Client: Which surface does this small binder cover? The target is D-galactarate dehydratase from Rhodobacterales, or possibly one domain of it: MRRTAGLCLVLALGACAAVPKGGPEPAPAEPAVPVAAVRPPPPQARTAEEFDTTTPAQREAARAAPRGGDARLGLSVASLGDPTDPGFWAVTPLVTRVRPGRLVDPVTGISVQVELRPRDAAPGAGTLVSLPTMRALGVPLTALREIAIHAAQ
The starting binder has 71 residues: NLYEEAEDEIESMMKEDSFELGVALFLSFVRNNDEKMIAALYRVAADDPERREALRKVAKKAKEELKKEAQ

Modelled complex:
């Protein structure tokens, strides 16, 4: 997997080589909060607070403006996905592979950077959104909320 | 397994601080046509009156939420 916030910061030593640093893909505004950095909820978790293992720093990072551009993929109806799966993610029919992106509530303007995961369903089936992402968006866990989905470029 | 997941879900439904989450998950199962999980919830609650009451409250609230969406 893989994209890490750690740009391959190949050191000042690259200064004497004409070789460009980094891999073939530009570092996205991600990973603001890689899913692997978020602890899984304990097996005894029962409440929303117990399932949300994100830290305040992680939530601040996820809500920050993306550094790079992104492409708006479309609108989708968000609803709560699997709360046992930690981190900021969304499962959406609007992507065909795992990639960084963000969800935007067009009414409130709140934006949360997430890992986008493909959903094998028609585009109108909606988007399943992680519990920490729903809370970061300020969307009630029982709600259906139309959101804009952007993929990082 | 499915029944262990259903038992965990019902235990969450029985706590006041997790009633909203319980309703949200039940709605997710309904909206995604997860008939196996819904049946498992009713099965694991069948012989436990407290579980049955918790599930009844959650299902009632979920039905109210679905009615709002239809309007």
């Amino acid at each position: 997997m893989r994209r890490t916030a750690g740009l391959c910061l190949v050191l000042a030593l690259g200064a004497c080589a004409a070789v460009p640093k980094g891999g073939p893909e530009p570092a996205p505004a991600e990973p603001a909060v890689p899913v692997a950095a978020v602890r899984p909820p304990p097996p005894q978790a029962r409440t929303a607070e117990e399932f949300d293992t994100t830290t305040p720093a992680q939530r601040e990072a996820a809500r920050a403006a993306p550094r790079g551009g992104d492409a708006r993929l479309g609108l989708s109806v968000a609803s709560l996905g699997d709360p046992t799966d930690p981190g900021f993610w969304a499962v959406t029919p609007l992507v065909t592979r795992v990639r960084p992106g963000r969800l935007v509530d067009p009414v409130t303007g709140i934006s949360v950077q997430v890992e986008l995961r493909p959903r094998d369903a028609a585009p109108g089936a909606g988007t399943l959104v992680s519990l920490p992402t729903m809370r970061a968006l300020g969307v009630p866990l029982t709600a259906l909320r139309e959101i804009a989905i952007h993929a990082a470029q | 397994n499915l029944y262990e997941e259903a038992e965990d879900e019902i235990e969450s439904m029985m706590k006041e601080d997790s009633f909203e989450l319980g309703v949200a998950l039940f709605l997710s199962f309904v909206r995604n046509n997860d008939e196996k999980m819904i049946a498992a919830l009713y099965r694991v609650a069948a012989d436990d009156p407290e579980r049955r009451e918790a599930l009844r409250k959650v299902a009632k609230k979920a039905k109210e939420e679905l009615k709002k969406e239809a309007q």

Consultant: It covers a patch of loops, strands and helix, where the target's hydrophobic Phe51, Leu80, Leu141 and Leu144 lie among polar Arg46, Arg119 and Thr142. Every structure and effect here comes from computational prediction, with nothing measured. Each design is compared with the best so far, the working design.

Client: How do you rate D8E, S12R and L27G together as a change to the binder?

Consultant: Harmful, most likely. The binder's Leu27 rests against the target's Thr142, Ser12 grazes the target's Arg46, and Asp8 has no steady partner. The variant has no reliable placement. Glycine removes packing and arginine may repel Arg46, but the effects can't be separated.

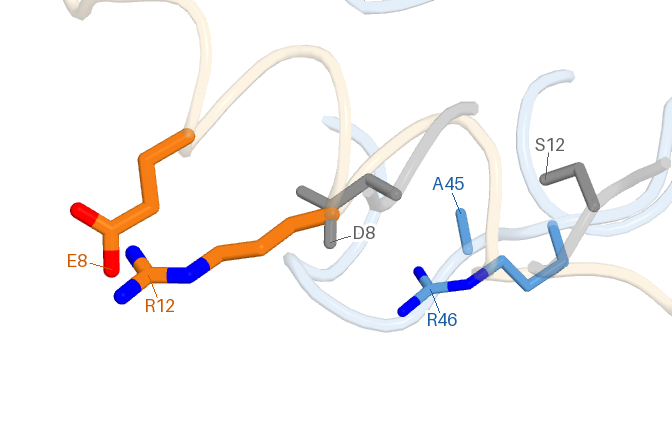
S12R and D8E, overlaid on the earlier pose near the target's Ala45 and Arg46, with old side chains gray, new ones orange and target residues blue. Each close-up shows one of several predicted models, with close polar atoms joined by dashes; the text goes by what most predictions agree on, which may be fewer bonds.

Client: Would E9L make binding worse or better?

Consultant: Better, by prediction, so it joins the working design. Neither side chain at this first-helix position steadily touches the target, and the binder's Lys15 loses its packing on the target's Arg46. The contacts don't explain the gain.

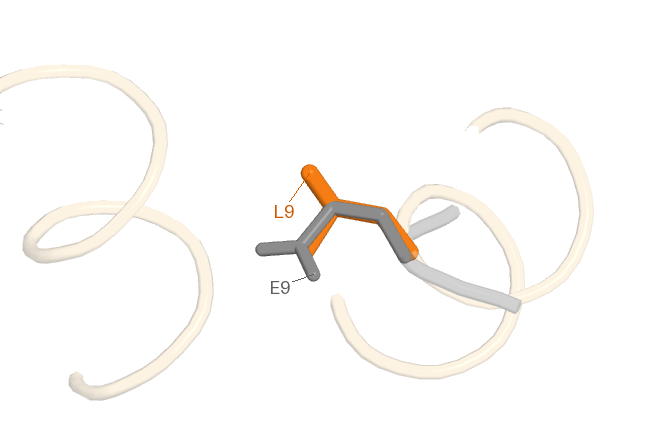
E9L, with no target residue close enough to draw.

Client: Any binding penalty from E20L?

Consultant: Yes, a large predicted one. The binder's Glu20, in the second helix, only brushes the target's Pro140 and Thr142, yet with leucine the complex becomes uncertain. Such light contact offers little explanation.

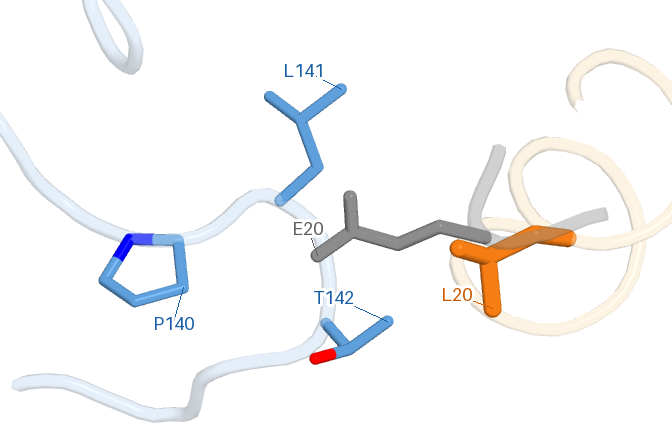
E20L beside the target's Pro140, Leu141 and Thr142.

Client: Rate E11F, L21P and E69N.

Consultant: Very harmful, most likely, with no dependable pose. Beforehand, the binder's Leu21 packs against the target's Thr47 and Phe51, Glu69 against its Leu144, and Glu11 skims its Arg46. Proline could disrupt the second helix, though it isn't tested alone.

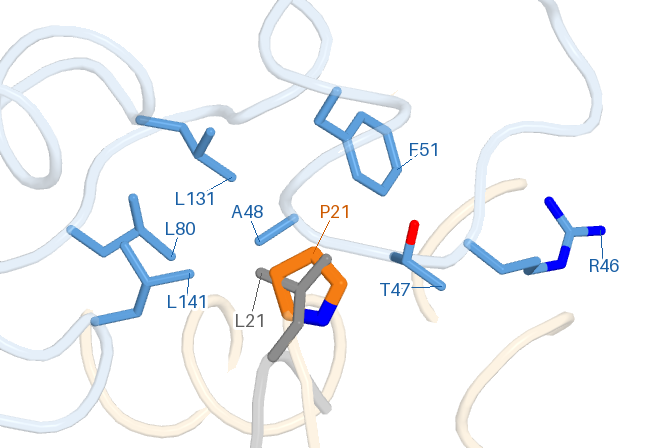
L21P near the target's Thr47, Phe51 and Leu80.

Client: Would L21F, L27W and E65L leave it worse or better?

Consultant: Much worse, the prediction says, and no clear pose emerges. The binder's Leu21 and Leu27 already sit against the target, so aromatic rings may crowd those spots. The binder's Glu65 only grazes the target's Thr142, but any of the three could contribute.

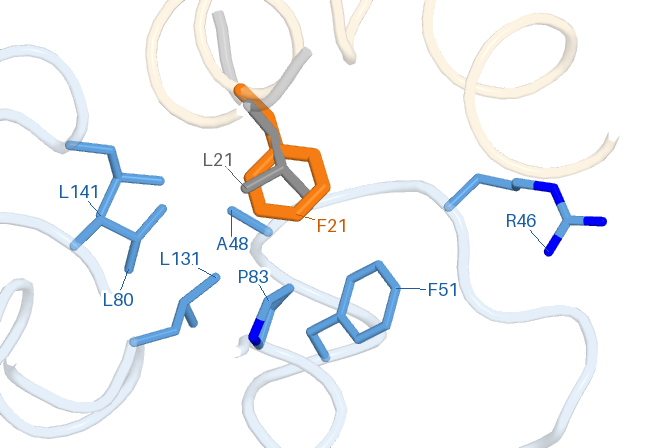
L21F, overlaid on the earlier pose near the target's Phe51, Leu80 and Leu131.

Client: Is there a penalty for N32L?

Consultant: Yes, a heavy one is expected. The binder's Asn32 hydrogen-bonds to the target's Arg119, which a leucine side chain cannot do. The pose becomes unreliable, suggesting that this end of the second helix needs a polar partner for the arginine.

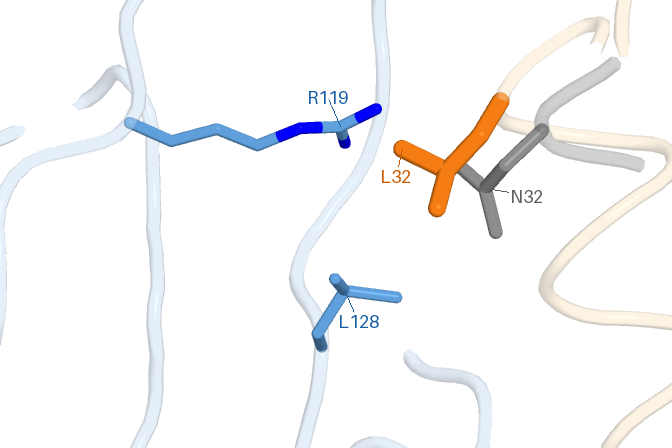
N32L beside the target's Arg119 and Leu128.

Client: What is your rating of L21I, L25Y and N32M?

Consultant: Very harmful, most likely, without a trustworthy pose. Methionine also gives up the asparagine's bond to the target's Arg119. The other substitutions reshape the binder's leucines, including Leu25, which lies against the target's Leu80 and Pro83, so the cause may be shared.

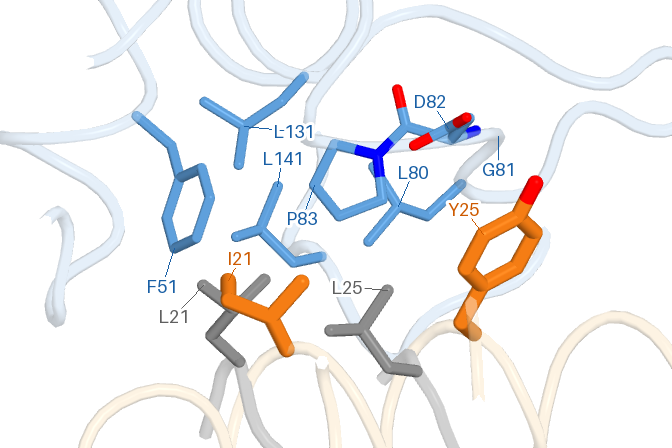
L21I and L25Y near the target's Phe51, Leu80 and Pro83.

Client: Worse or better with A24V?

Consultant: Far worse, as modelled. The binder's Ala24 nestles against the target's Leu141 and Thr142, and with valine the binder has no settled position. There is probably too little room for a branched side chain.

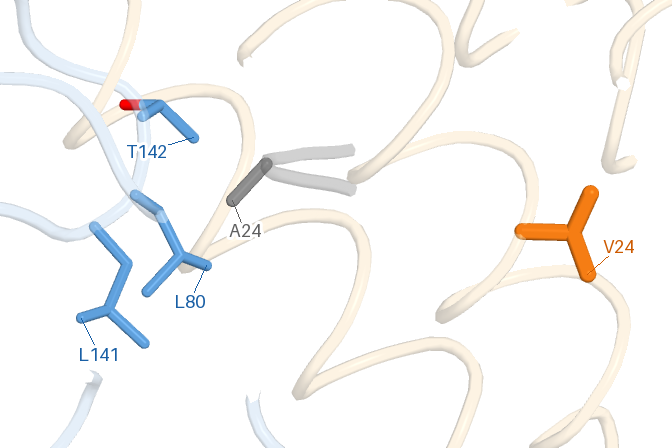
A24V, overlaid on the earlier pose near the target's Leu80, Leu141 and Thr142.

Client: Does L27N carry a penalty?

Consultant: Yes, a large one in the prediction, which no longer places the binder reliably. Asparagine is more polar than leucine and less suited to helices, and may fail to replace its packing on the target's Thr142.

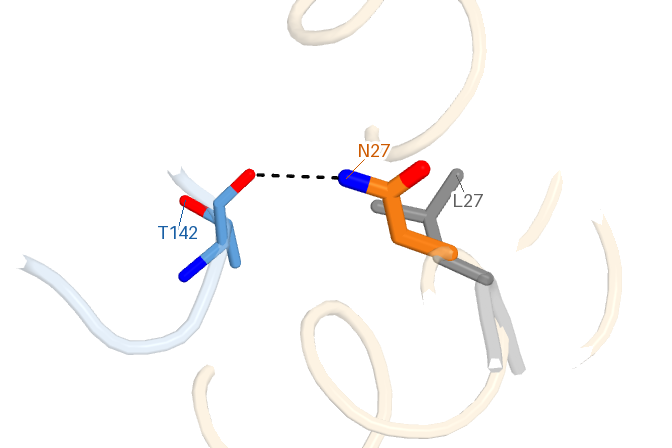
L27N beside the target's Thr142.

Client: How would you rate E20R?

Consultant: Very harmful, most likely. This reverses the charge beside the target's Pro140 and Thr142 and, like leucine, leaves the pose unresolved. The glutamate's slight contacts don't reveal why.

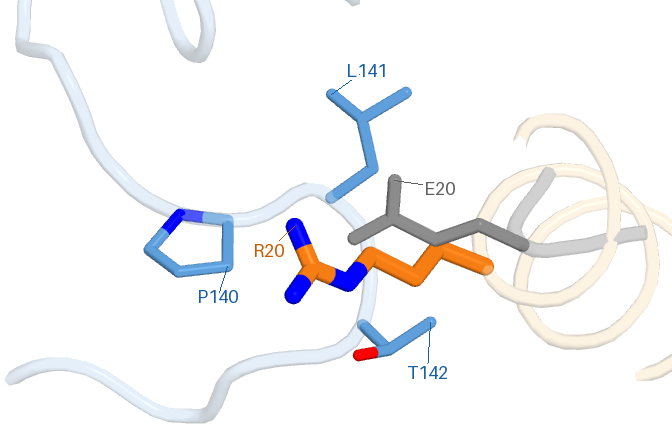
E20R near the target's Pro140, Leu141 and Thr142.

Client: Would D8Q with E20Y hurt or help?

Consultant: Hurt badly, by prediction, with no convincing pose. In the working design, the binder's Asp8 forms a salt bridge with the target's Arg46, which neutral glutamine cannot keep. Tyrosine also adds bulk at the binder's sensitive position 20, so either could be responsible.

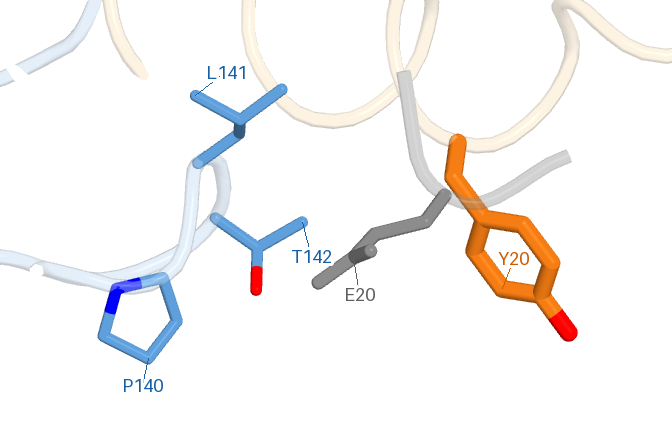
E20Y next to the target's Pro140, Leu141 and Thr142.

Client: Any penalty from L2A, E5Y and D8S?

Consultant: None; it's a large predicted bonus, and all three carry forward. The binder's position 5, previously without a steady partner, now brushes the target's Asp82 and Pro83, while position 2 stays out of contact. The binder's Ser8 only grazes the target's Arg46, so the salt bridge appears dispensable here. The binder's Asn32 also gains a hydrogen bond to the target's Ser79. Removing negative charge near Asp82 may help, but no substitution earns sole credit.

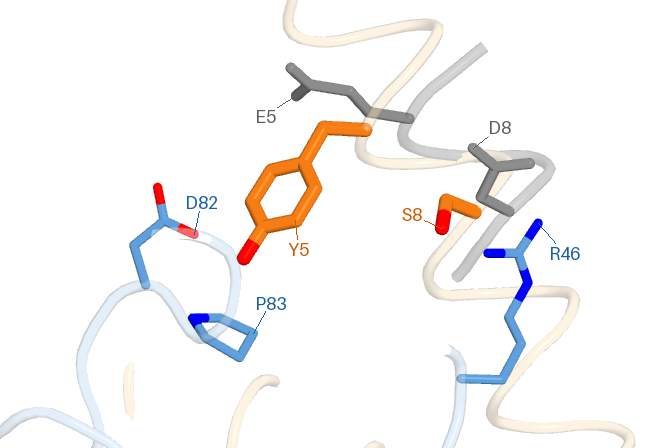
D8S and E5Y near the target's Arg46, Asp82 and Pro83.

Client: Rate L27K with R31F.

Consultant: Beneficial, most likely, and both enter the working design. The binder's Arg31 hydrogen-bonds to the backbone of the target's Thr142 and leans on its Leu144. After the swap, Lys27 supplies a bond to that backbone while keeping leucine's packing, and Phe31 covers the target's hydrophobic Val77 and Leu144. The pair may work by dividing those jobs. Elsewhere, the binder's Glu11 gains packing on the target's Arg46, and Glu69 eases off its Leu144.

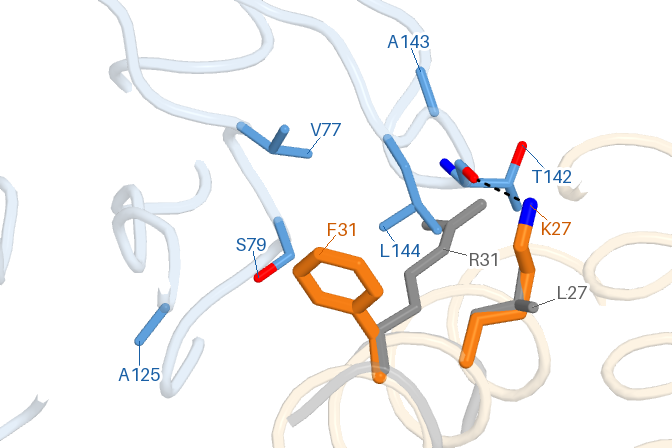
R31F and L27K near the target's Val77, Thr142 and Leu144.

Client: Would E11Q, L25W and E65R be worse or better?

Consultant: Much worse, in the model. The binder's Trp25 adds the target's Phe51 to leucine's partners, while positions 11 and 65 keep theirs. However, the binder's Tyr5 loses a hydrogen bond it has in the working design to the target's Asp82, and Ser8 and Ser18 lose theirs to its Arg46. Tryptophan might shift the binder, gaining packing at the expense of those bonds, but it isn't tested alone.

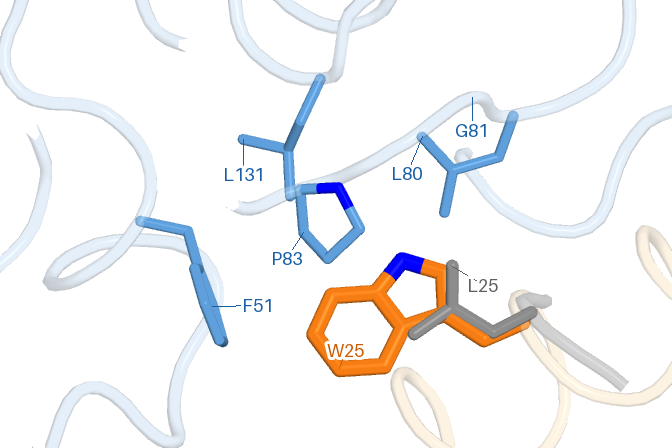
L25W near the target's Phe51, Leu80 and Pro83.

Client: Do E20T, E65Q and E69H bring a penalty?

Consultant: None predicted, and no bonus either, so the working design stands. The binder's positions 20 and 65 still skim the target's Thr142. His69 packs on the target's Leu144, while the binder's Ser8 and Glu11 lose contacts with its Arg46. Position 20 apparently needn't be acidic in this setting, and a small polar residue may suffice.

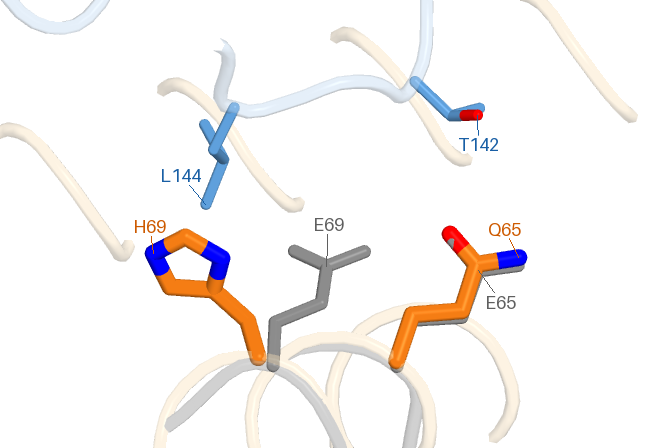
E69H and E65Q near the target's Thr142 and Leu144.

Client: Your rating for S18Q with A59L?

Consultant: Very harmful, most likely. The binder's Ser18, in a loop, hydrogen-bonds to the backbone of the target's Arg46, whereas glutamine merely rests against Arg46 and Thr47. The binder's Ser8, Glu11 and Ser12 also lose contacts with that arginine. Its position 59 has no steady target contact either way.

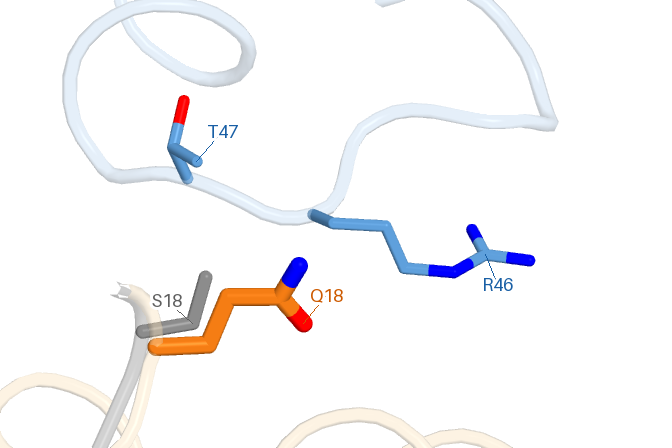
S18Q beside the target's Arg46 and Thr47.

Client: And S18Q alone, worse or better?

Consultant: Worse, by prediction, though less severely, which suggests A59L adds a cost of its own. Packing again replaces the backbone bond, and the binder's Glu11, Ser12 and Lys15 stop packing on the target's Arg46. Glutamine is probably too long to fit as serine does.

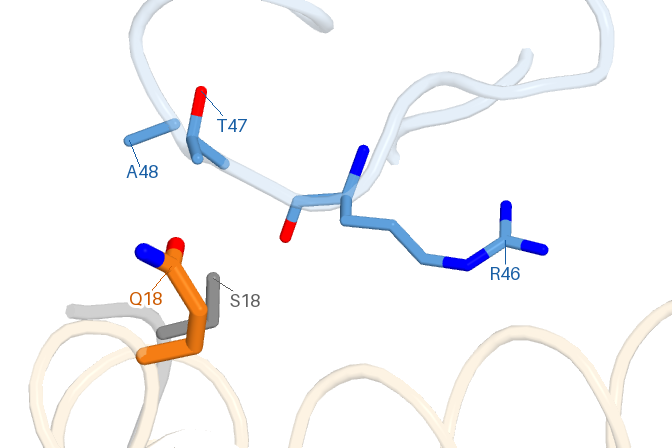
S18Q near the target's Arg46, Thr47 and Ala48.

Client: Which design is best overall?

Consultant: The one carrying L2A, E5Y, D8S, E9L, L27K and R31F. It has a confidently modelled interface and is predicted to bind far better than the start: NAYEYAESLIESMMKEDSFELGVALFKSFVFNNDEKMIAALYRVAADDPERREALRKVAKKAKEELKKEAQ

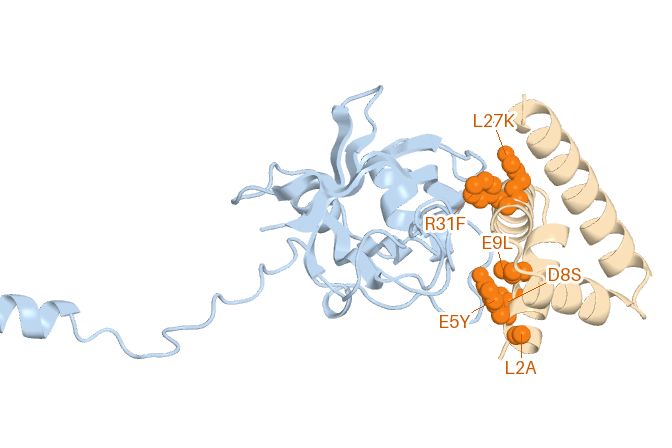
The final complex, with the target pale blue, the binder pale orange and side chains that differ from the start as orange spheres.

Client: What does this target want from a binder?

Consultant: The predictions favor a closely fitted second helix. That means leucines at binder positions 21 and 25 against the target's Phe51, Leu80 and Pro83, and a small Ala24 with Val23 beside its Thr142. They favor pairing the binder's Lys27, for the Thr142 backbone, with Phe31, for the target's Val77 and Leu144.

Around that core they favor hydrogen bonds: the binder's Ser28 to the target's Leu80 backbone, Asn32 to its Ser79 and Arg119, Tyr5 to its Asp82, and serines at 8, 12 and 18 to its Arg46.

They argue against enlarging the binder's Ala24 or Ser18, shortening position 27 to asparagine, making position 32 hydrophobic, or putting leucine or arginine at position 20. Replacing the binder's Leu21 or Leu25 also looks risky, though that evidence comes only from combined substitutions.